The target was a gammaproteobacterial sequence annotated as 3-phosphoglycerate kinase, possibly a single domain: MKKIITLLALLSPLAVQAFPFDVEKELNGTEINIQTLDLGDNTASVTLTNYGEVDTICRVRFRNGPEVPRVRQATLAAGETANLVVTFSSMVIRMRVNVDCKQNI

The starting binder was a 119-residue nanobody (VHH): QWQLVESGGGLVQAGGSLRLSCTASGFTFSTFEMGWYRQTAGNEREWVAFIYTDGGAIYADSVKGRFTISRDNAKNTVYLQMNSLKPEDTAVYYCAAAPVRSFSDDFYWGQGTPVTVSS

Folding the sequences together gives this model.
């Protein structure tokens, strides 16, 4: 009886397509959750959630190696979520993300 | 204080080869990503090749298969091997160091080394 071992070998290449994120953050006492996601096609997503009580402003800098960084900004009231998306023109091997947040006063 | 010093530029005939070197000091070289960029008169600087701290490398489409970036952490040096050179490769070539653990987006830049490819 033939086993389905051949199908398992076809699944291995798909596991290597996601790129890692390296996230550095400076939250300055704000309570922000940061979630990253590889959306494919050289596209990265950063989702920010303000789980704190104070209005917050965040700047997010995305860098794909040598390419010009992309900067996004979000203002978040308590409980608010923002989804920040950037696309780069070259293959992403590693996405550098810097998140800098402070109280919005 | 940091320093990046490029060398190896010059005049070469089309189809020829050059090897650029960039020696770093004043920072921990092994923790920086490194790149080569080039600039022609009246144009913005464009990236050419980039190498991560683990040795992974990426290239601009215009140089893939002809240029190779490498690093030697023991010598604080990054190299660009340029083969099968074309007149379109004529530019000033800049070494750059990209901070990995900084909220700054400022790269460190060398002074540049001119490369001229004659037909």
């Amino acid at each position: 009886m033939k086993k389905i071992i051949t199908l398992l070998a076809l699944l291995s290449p798909l596991a290597v397509q996601a790129f890692p994120f390296d996230v550095e953050k400076e939250l300055n006492g704000t309570e922000i959750n940061i979630q990253t996601l590889d959306l494919g096609d050289n596209t990265a997503s950063v989702t920010l959630t303000n789980y704190g009580e104070v209005d917050t402003i965040c700047r997010v800098r995305f860098r794909n190696g040598p390419e010009v960084p992309r900067v996004r900004q979000a203002t978040l009231a308590a409980g608010e979520t923002a989804n920040l998306v950037v696309t780069f023109s070259s293959m992403v091997i590693r996405m550098r993300v810097n998140v800098d947040c402070k109280q919005n006063i | 204080q940091w320093q990046l010093v490029e060398s190896g530029g010059g005049l070469v005939q089309a189809g020829g080869s050059l090897r650029l070197s960039c020696t770093a000091s004043g920072f921990t070289f092994s923790t920086f990503e490194m790149g080569w960029y080039r600039q022609t008169a009246g144009n913005e600087r464009e990236w050419v090749a980039f190498i991560y701290t683990d040795g992974g490398a990426i290239y601009a489409d215009s140089v893939k298969g002809r240029f190779t970036i490498s690093r030697d952490n023991a010598k604080n040096t990054v190299y660009l091997q340029m083969n099968s050179l074309k007149p379109e490769d004529t530019a000033v070539y800049y070494c750059a160091a990209a901070p990995v653990r900084s909220f700054s987006d400022d790269f460190y830049w060398g002074q540049g080394t001119p490369v001229t490819v004659s037909s």

The site combined an arginine-rich strand surface (target Arg59, Arg61, Arg63 and Arg96, alongside Glu24, Asn98 and Asp100) with loops bearing Gly65, Pro66, Pro69, Ile93 and Arg94. Residues are numbered sequentially along each chain, without an antibody scheme. All structures and binding effects described here were computed, not measured. Each mutant was made from and compared with the baseline, the best design up to that point, and its mutations were carried forward only where stated.

The first mutant was F50N/D54L, in CDR2. Binder Phe50 had rested on target Gly65 and Pro66, while Asp54 had no stable partner. Predicted binding with F50N/D54L worsened sharply. The mutant could not be placed reliably on the target, possibly because a small polar amide could not replace an aromatic ring against proline.

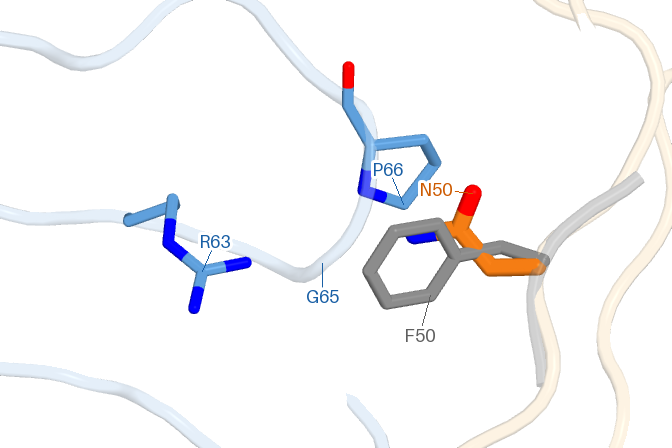
F50N overlaid on the baseline pose near target Arg63, Gly65 and Pro66, with the old side chain gray, the new one orange and target residues blue. These views use one predicted model apiece and draw its polar contacts as dashes; the discussion ignores those that don't recur across predictions.

F103L/S104E altered CDR3, where Phe103 had contacted target Glu26 and Asn98, and Ser104 had made a backbone hydrogen bond to target Arg61. The computed effect on binding was neutral. Leu103 took over that bond and lay against target Arg61, Asn98 and Asp100, while binder Glu104 and Arg101 formed salt bridges with target Arg59 and Glu24, respectively. The new interactions may only have offset those surrendered.

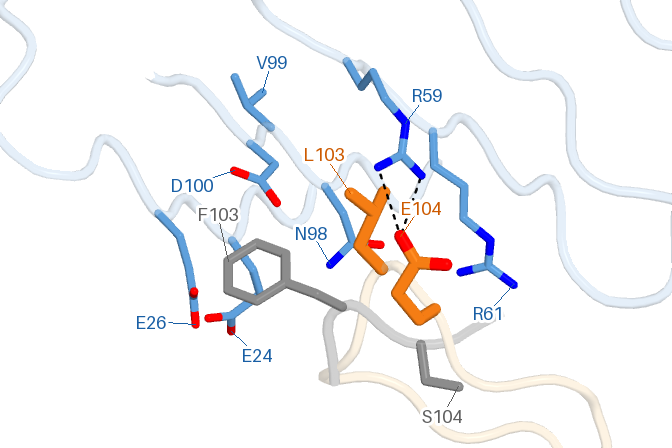
F103L/S104E with target Glu26, Arg59, Arg61, Asn98 and Asp100.

E33D/F103M shortened CDR1 Glu33, which had formed salt bridges with target Arg63 and Arg96, and replaced the Phe103 ring beside target Glu26 and Asn98. With both in place, predicted binding rose, and this mutant became the baseline. Asp33 kept the bridges and also pressed against Arg96, while Met103 spread across target Arg59, Arg61, Asn98 and Asp100. Binder Thr53 gained a hydrogen bond to target Arg96, and binder Asp54 a salt bridge to target Arg94. The shorter acid may have drawn CDR2 closer, although neither mutation was tested alone.

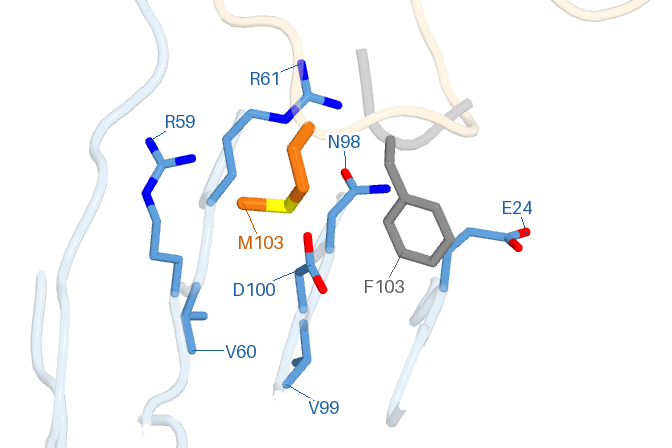
F103M with target Arg59, Arg61, Asn98 and Asp100.

A98D placed an acid at CDR3 Ala98, which had grazed target Arg63. The modelled outcome was a loss of binding. Asp98 formed salt bridges with target Arg61 and Arg63, but binder Phe107 lost its contact with Arg63. The ion pairs probably did not repay the lost packing and the cost of stripping water from a carboxylate.

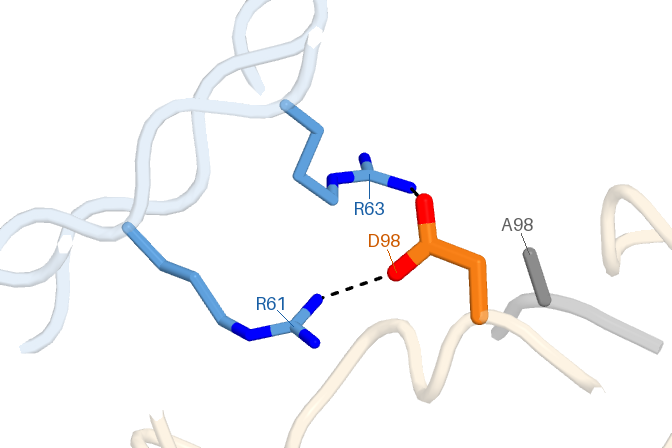
A98D with target Arg61 and Arg63.

P99E/S102L changed CDR3 residues that had made backbone hydrogen bonds, Pro99 to target Arg61 and Arg63, and Ser102 to Arg61. Introducing the pair lowered predicted binding. Both new residues made only glancing contact, and binder Met103 and Phe107 slipped off target Asp100 and Pro69, respectively. Losing proline's rigidity or adding leucine's bulk may have distorted the loop.

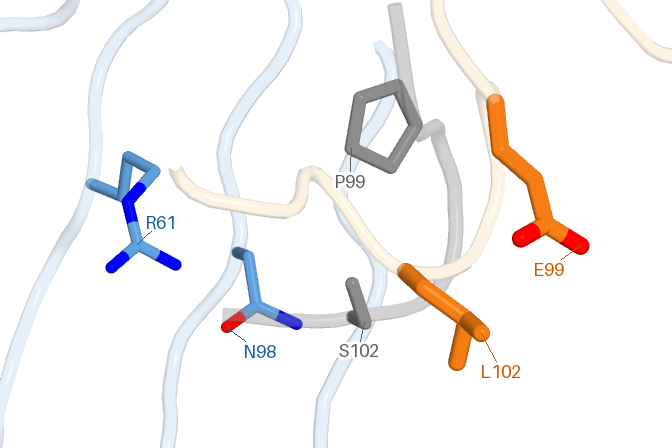
P99E/S102L with target Arg61 and Asn98.

G56I added a branched side chain at CDR2 Gly56, which had made no consistent target contact. This mutant was predicted to bind more tightly than the baseline and replaced it. Ile56 only brushed target Arg94, so the contacts did not explain the gain.

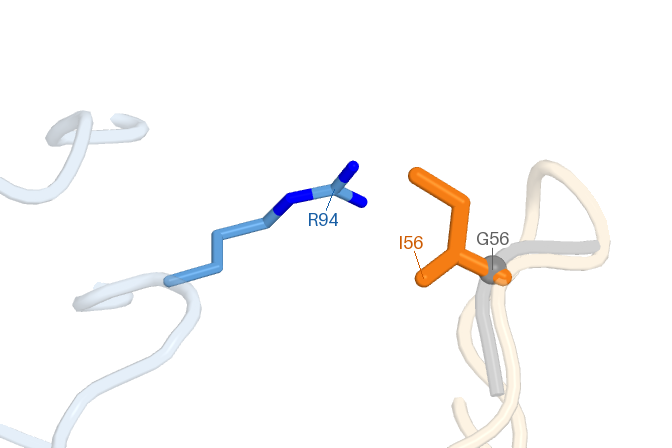
G56I with target Arg94.

M103F/F107L replaced binder Met103, then lying across target Arg59, Val60, Arg61, Asn98 and Asp100, and binder Phe107, which had covered target Arg63 and Pro69. Computed binding worsened greatly. Phe103 shifted toward target Lys25 and Glu26, Leu107 found no lasting partner, and framework Tyr37 lost its packing against target Pro66. Removing an aromatic face from Arg63 was a plausible cause, though it was not isolated.

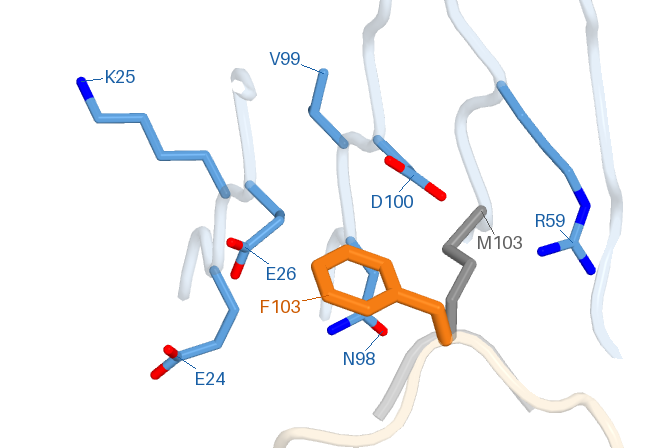
M103F with target Lys25, Glu26, Arg59, Asn98 and Asp100.

T53H enlarged CDR2 Thr53, a hydrogen-bond partner of target Arg96. The predicted effect on binding was strongly negative. His53 retained the bond, but binder Asp33 no longer packed against Arg96. The imidazole may have crowded this arginine, although so modest a contact change hardly accounted for the size of the loss.

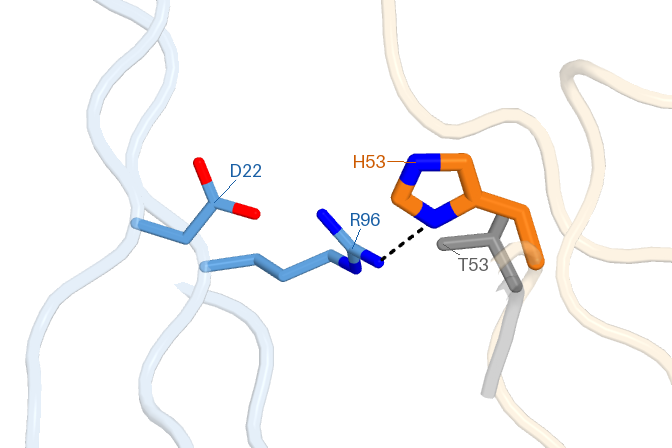
T53H with target Asp22 and Arg96.

M103F/D105E exchanged binder Met103 on the target strands and lengthened binder Asp105, which had lightly touched target Arg61, Pro69 and Val71. With these mutations in place, modelled binding stayed level. Phe103 covered much the same patch as methionine, trading target Asp100 for Val71, and Glu105 remained peripheral. Phenylalanine thus appeared tolerable, pointing to F107L as the likelier source of the M103F/F107L loss.

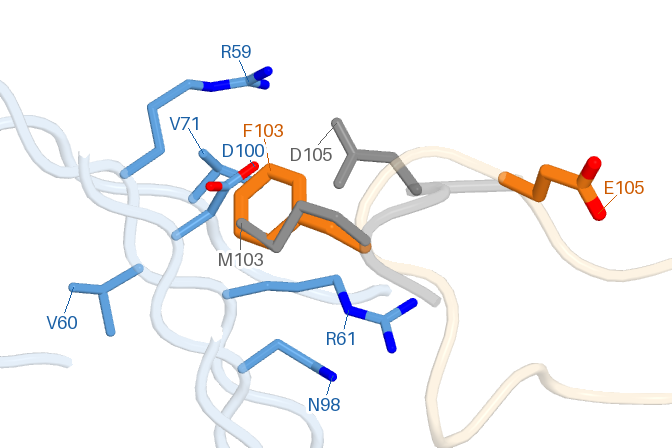
M103F/D105E with target Arg59, Val60, Arg61, Val71 and Asn98.

D33H/F107Y removed the binder carboxylate that had bridged target Arg63 and Arg96, and added a hydroxyl to the ring over target Arg63 and Pro69. The outcome was a large predicted loss of binding. No dependable arrangement of the complex emerged. A mostly neutral histidine would be a poor substitute for an acid between arginines, although the tyrosine could have contributed.

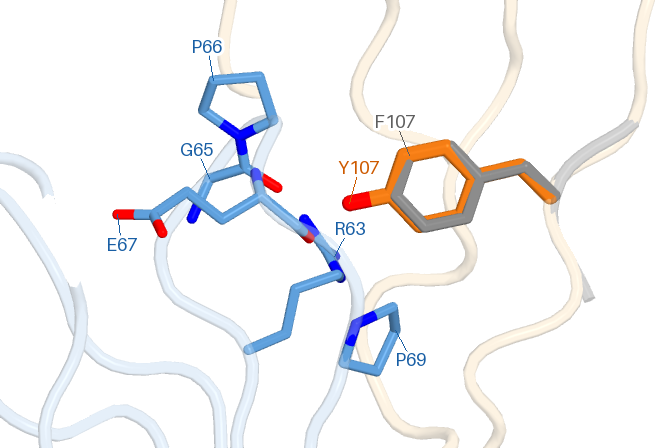
F107Y overlaid on the baseline pose near target Arg63, Gly65, Glu67 and Pro69.

D33G/I56V deleted the same arginine-bridging side chain and trimmed binder Ile56, at the fringe of target Arg94. Introducing these mutations lowered computed binding steeply. Gly33 made no persistent contact, Val56 skimmed target Ile93 and Arg94, and the hydrogen bond from binder Thr53 to target Arg96 disappeared. This was consistent with Asp33 anchoring its neighbours as well as supplying charge.

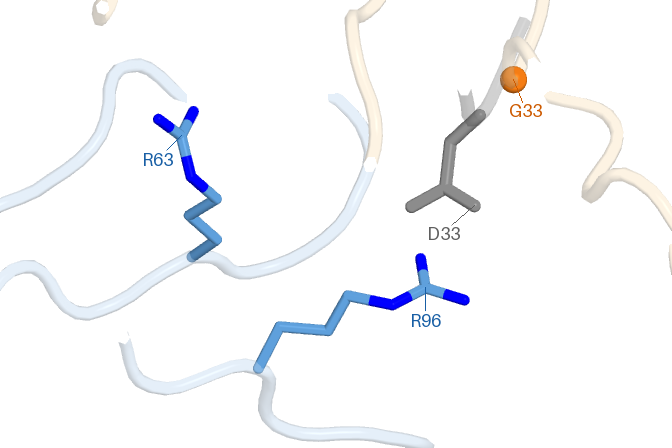
D33G with target Arg63 and Arg96.

I56Q/F107Y added polarity at binder Ile56, near target Arg94, and at binder Phe107, over target Arg63 and Pro69. The mutant was expected to bind less tightly than the baseline. Tyr107 kept the ring contacts and hydrogen-bonded to the backbone of target Gly65 and Glu67, but binder Pro99 and Ser102 lost their backbone bonds to target Arg61. Either a shift in CDR3 or the removal of isoleucine could have been responsible.

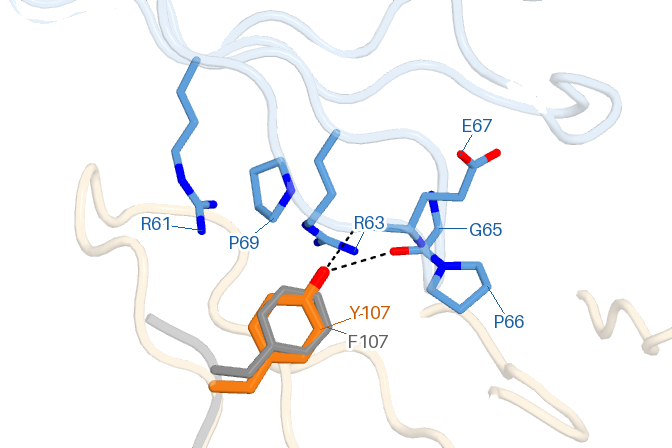
F107Y with target Arg61, Arg63, Gly65, Glu67 and Pro69.

V100N put an amide at CDR3 Val100, which had leaned on target Arg96 and made a backbone hydrogen bond to target Asn98. Predicted binding with V100N held. Asn100 preserved those contacts and added hydrogen bonds to target Arg63 and Arg96, while binder Pro99 lost its bond to Arg63 and binder Asp33 its packing against Arg96. The gains and losses apparently cancelled.

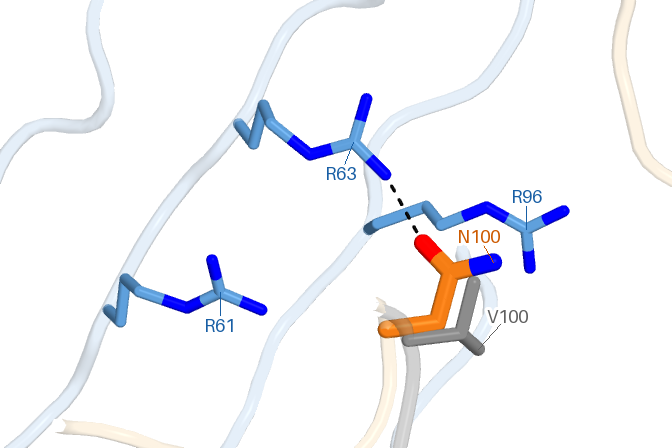
V100N with target Arg61, Arg63 and Arg96.

D33E/M103F restored the starting residues at binder Asp33, between target Arg63 and Arg96, and binder Met103, on the target strands. The modelled effect on binding was negative. Glu33 kept the salt bridges, but binder Thr53 lost its bond to Arg96, and Phe103 withdrew from target Arg59 and Arg61. Because M103F had been tolerated alongside D105E, the longer acid was the more likely cause.

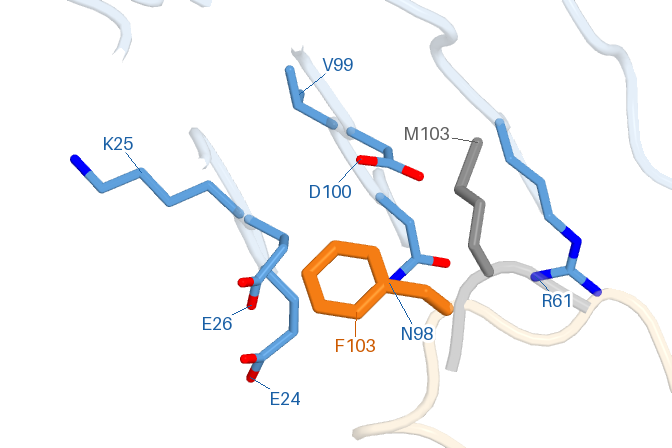
M103F with target Arg61, Asn98, Val99 and Asp100.

S102G/M103F altered binder Ser102, whose backbone had bonded to target Arg61, together with the adjacent strand-covering Met103. With the pair in place, predicted binding stayed about level. Gly102 bonded to target Asn98 instead, and Phe103 contacted target Arg59, Asn98 and Asp100. Position 102 seemed to act through its main chain, which small residues could present more easily than leucine.

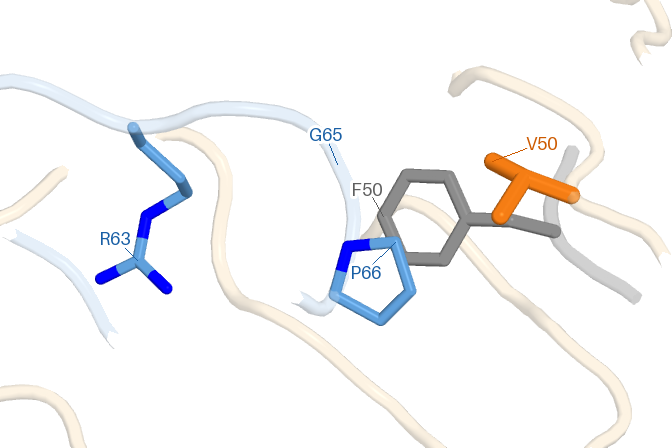
F50V overlaid on the baseline pose near target Arg63, Gly65 and Pro66.

The order here needs a correction: F50V/T53Q was tested just before S102G/M103F, against the same baseline. It replaced binder Phe50, on target Gly65 and Pro66, and binder Thr53, bonded to target Arg96. Its computed outcome was a severe loss of binding, and no reliable pose was found. As with F50N and T53H, a missing ring or a larger neighbour for Arg96 may have been responsible.

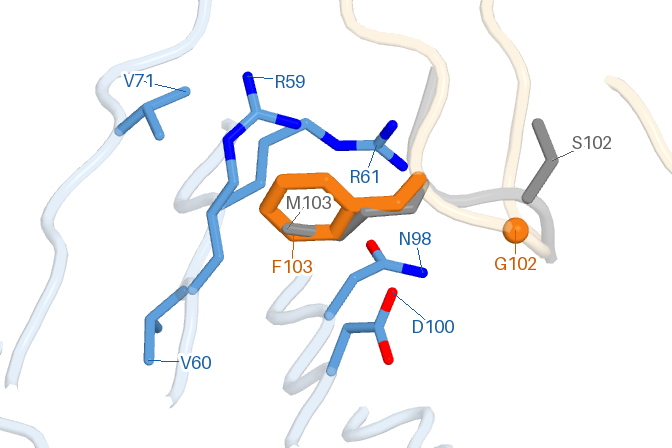
S102G/M103F with target Arg59, Arg61, Asn98 and Asp100.

Y52F/R101K removed the hydroxyl from CDR2 Tyr52, which had lain against target Gly65 and Arg94, and replaced CDR3 Arg101, in marginal contact with target Glu24 and Asn98. Introducing the pair raised predicted binding, and both mutations were carried forward. Phe52 kept the ring contacts, while Lys101 settled against Glu24 and formed a salt bridge. That ion pair was a plausible source of the gain, though Y52F may have shared in it.

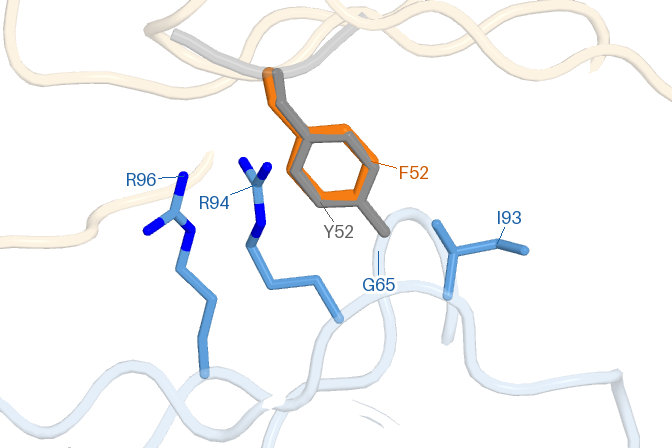
Y52F with target Gly65, Ile93, Arg94 and Arg96.

M103W enlarged binder Met103, which had spanned target Arg59, Arg61, Asn98 and Asp100. The mutant was modelled as binding less tightly than the baseline. Trp103 additionally reached target Val60 and Val71, but binder Ala98 lost its packing against target Arg63. The bulky indole may have covered more surface at the expense of the loop's overall fit.

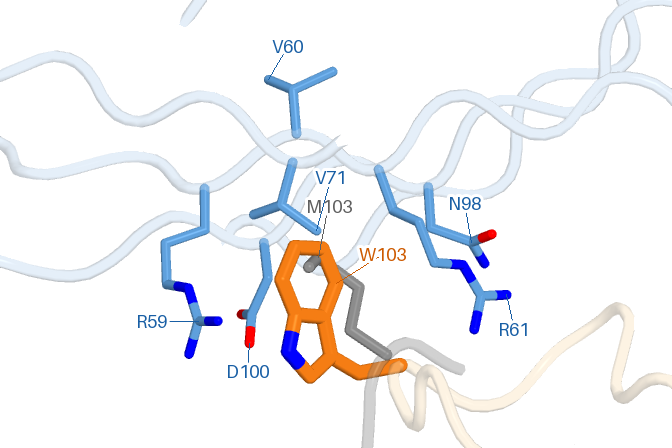
M103W with target Arg59, Val60, Arg61, Val71, Asn98 and Asp100.

K101S shortened binder Lys101, the salt-bridge partner of target Glu24. Predicted binding with K101S worsened. Ser101 only grazed target Glu24 and Asn98, suggesting that this position benefited from lysine's reach and positive charge.

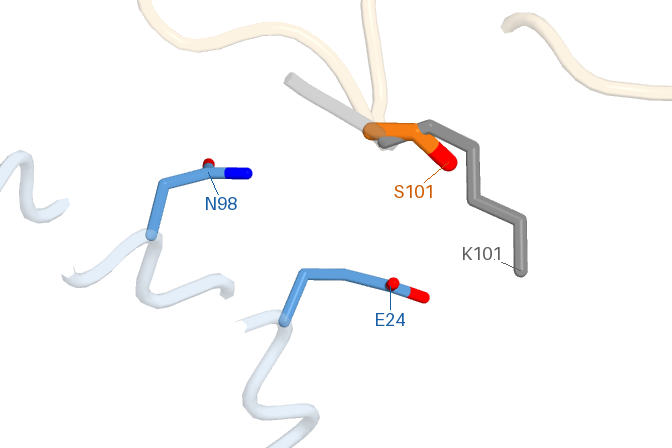
K101S with target Glu24 and Asn98.

The best design overall, E33D/Y52F/G56I/R101K/F103M, had a confidently modelled interface and was predicted to bind far better than the starting nanobody: QWQLVESGGGLVQAGGSLRLSCTASGFTFSTFDMGWYRQTAGNEREWVAFIFTDGIAIYADSVKGRFTISRDNAKNTVYLQMNSLKPEDTAVYYCAAAPVKSMSDDFYWGQGTPVTVSS

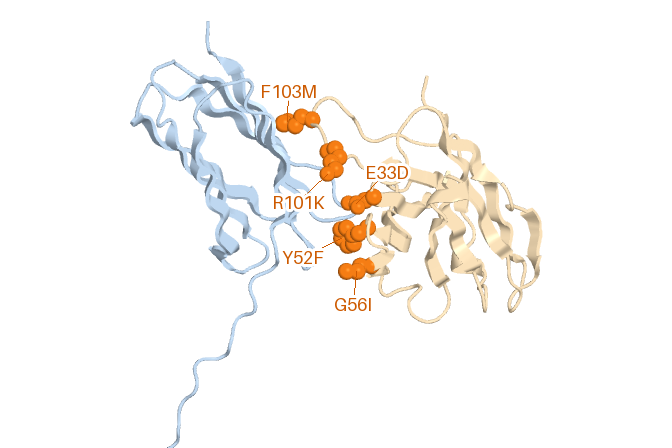
The final complex, with the target pale blue, the binder pale orange and side chains that differ from the start shown as orange spheres.

Taken together, the predictions favored a short acid at binder position 33 between target Arg63 and Arg96, supported by a compact Thr53 and by Asp54 paired with target Arg94. They favored aromatic cover for the target's Gly65 and Pro66, supplied by binder Tyr37, Trp47, Phe50 and Phe52, although the first two were never varied. In CDR3, the preferred arrangement had Pro99 and a small residue at 102 for backbone hydrogen bonding, Lys101 facing target Glu24, methionine or a similarly sized hydrophobe at 103, and Phe107 over target Arg63 and Pro69. Isoleucine at binder position 56 helped for reasons that remained unclear.

The predictions disfavored histidine at binder position 53, serine at 101 and tryptophan at 103. On the evidence of paired mutations, they also disfavored losing the acid at 33 or the rings at 50 and 107. Despite the target's many arginines, mutants with extra acids at binder positions 98, 99 or 104 brought no predicted gain, so complementary charge appeared useful only where it preserved the fit of the loops.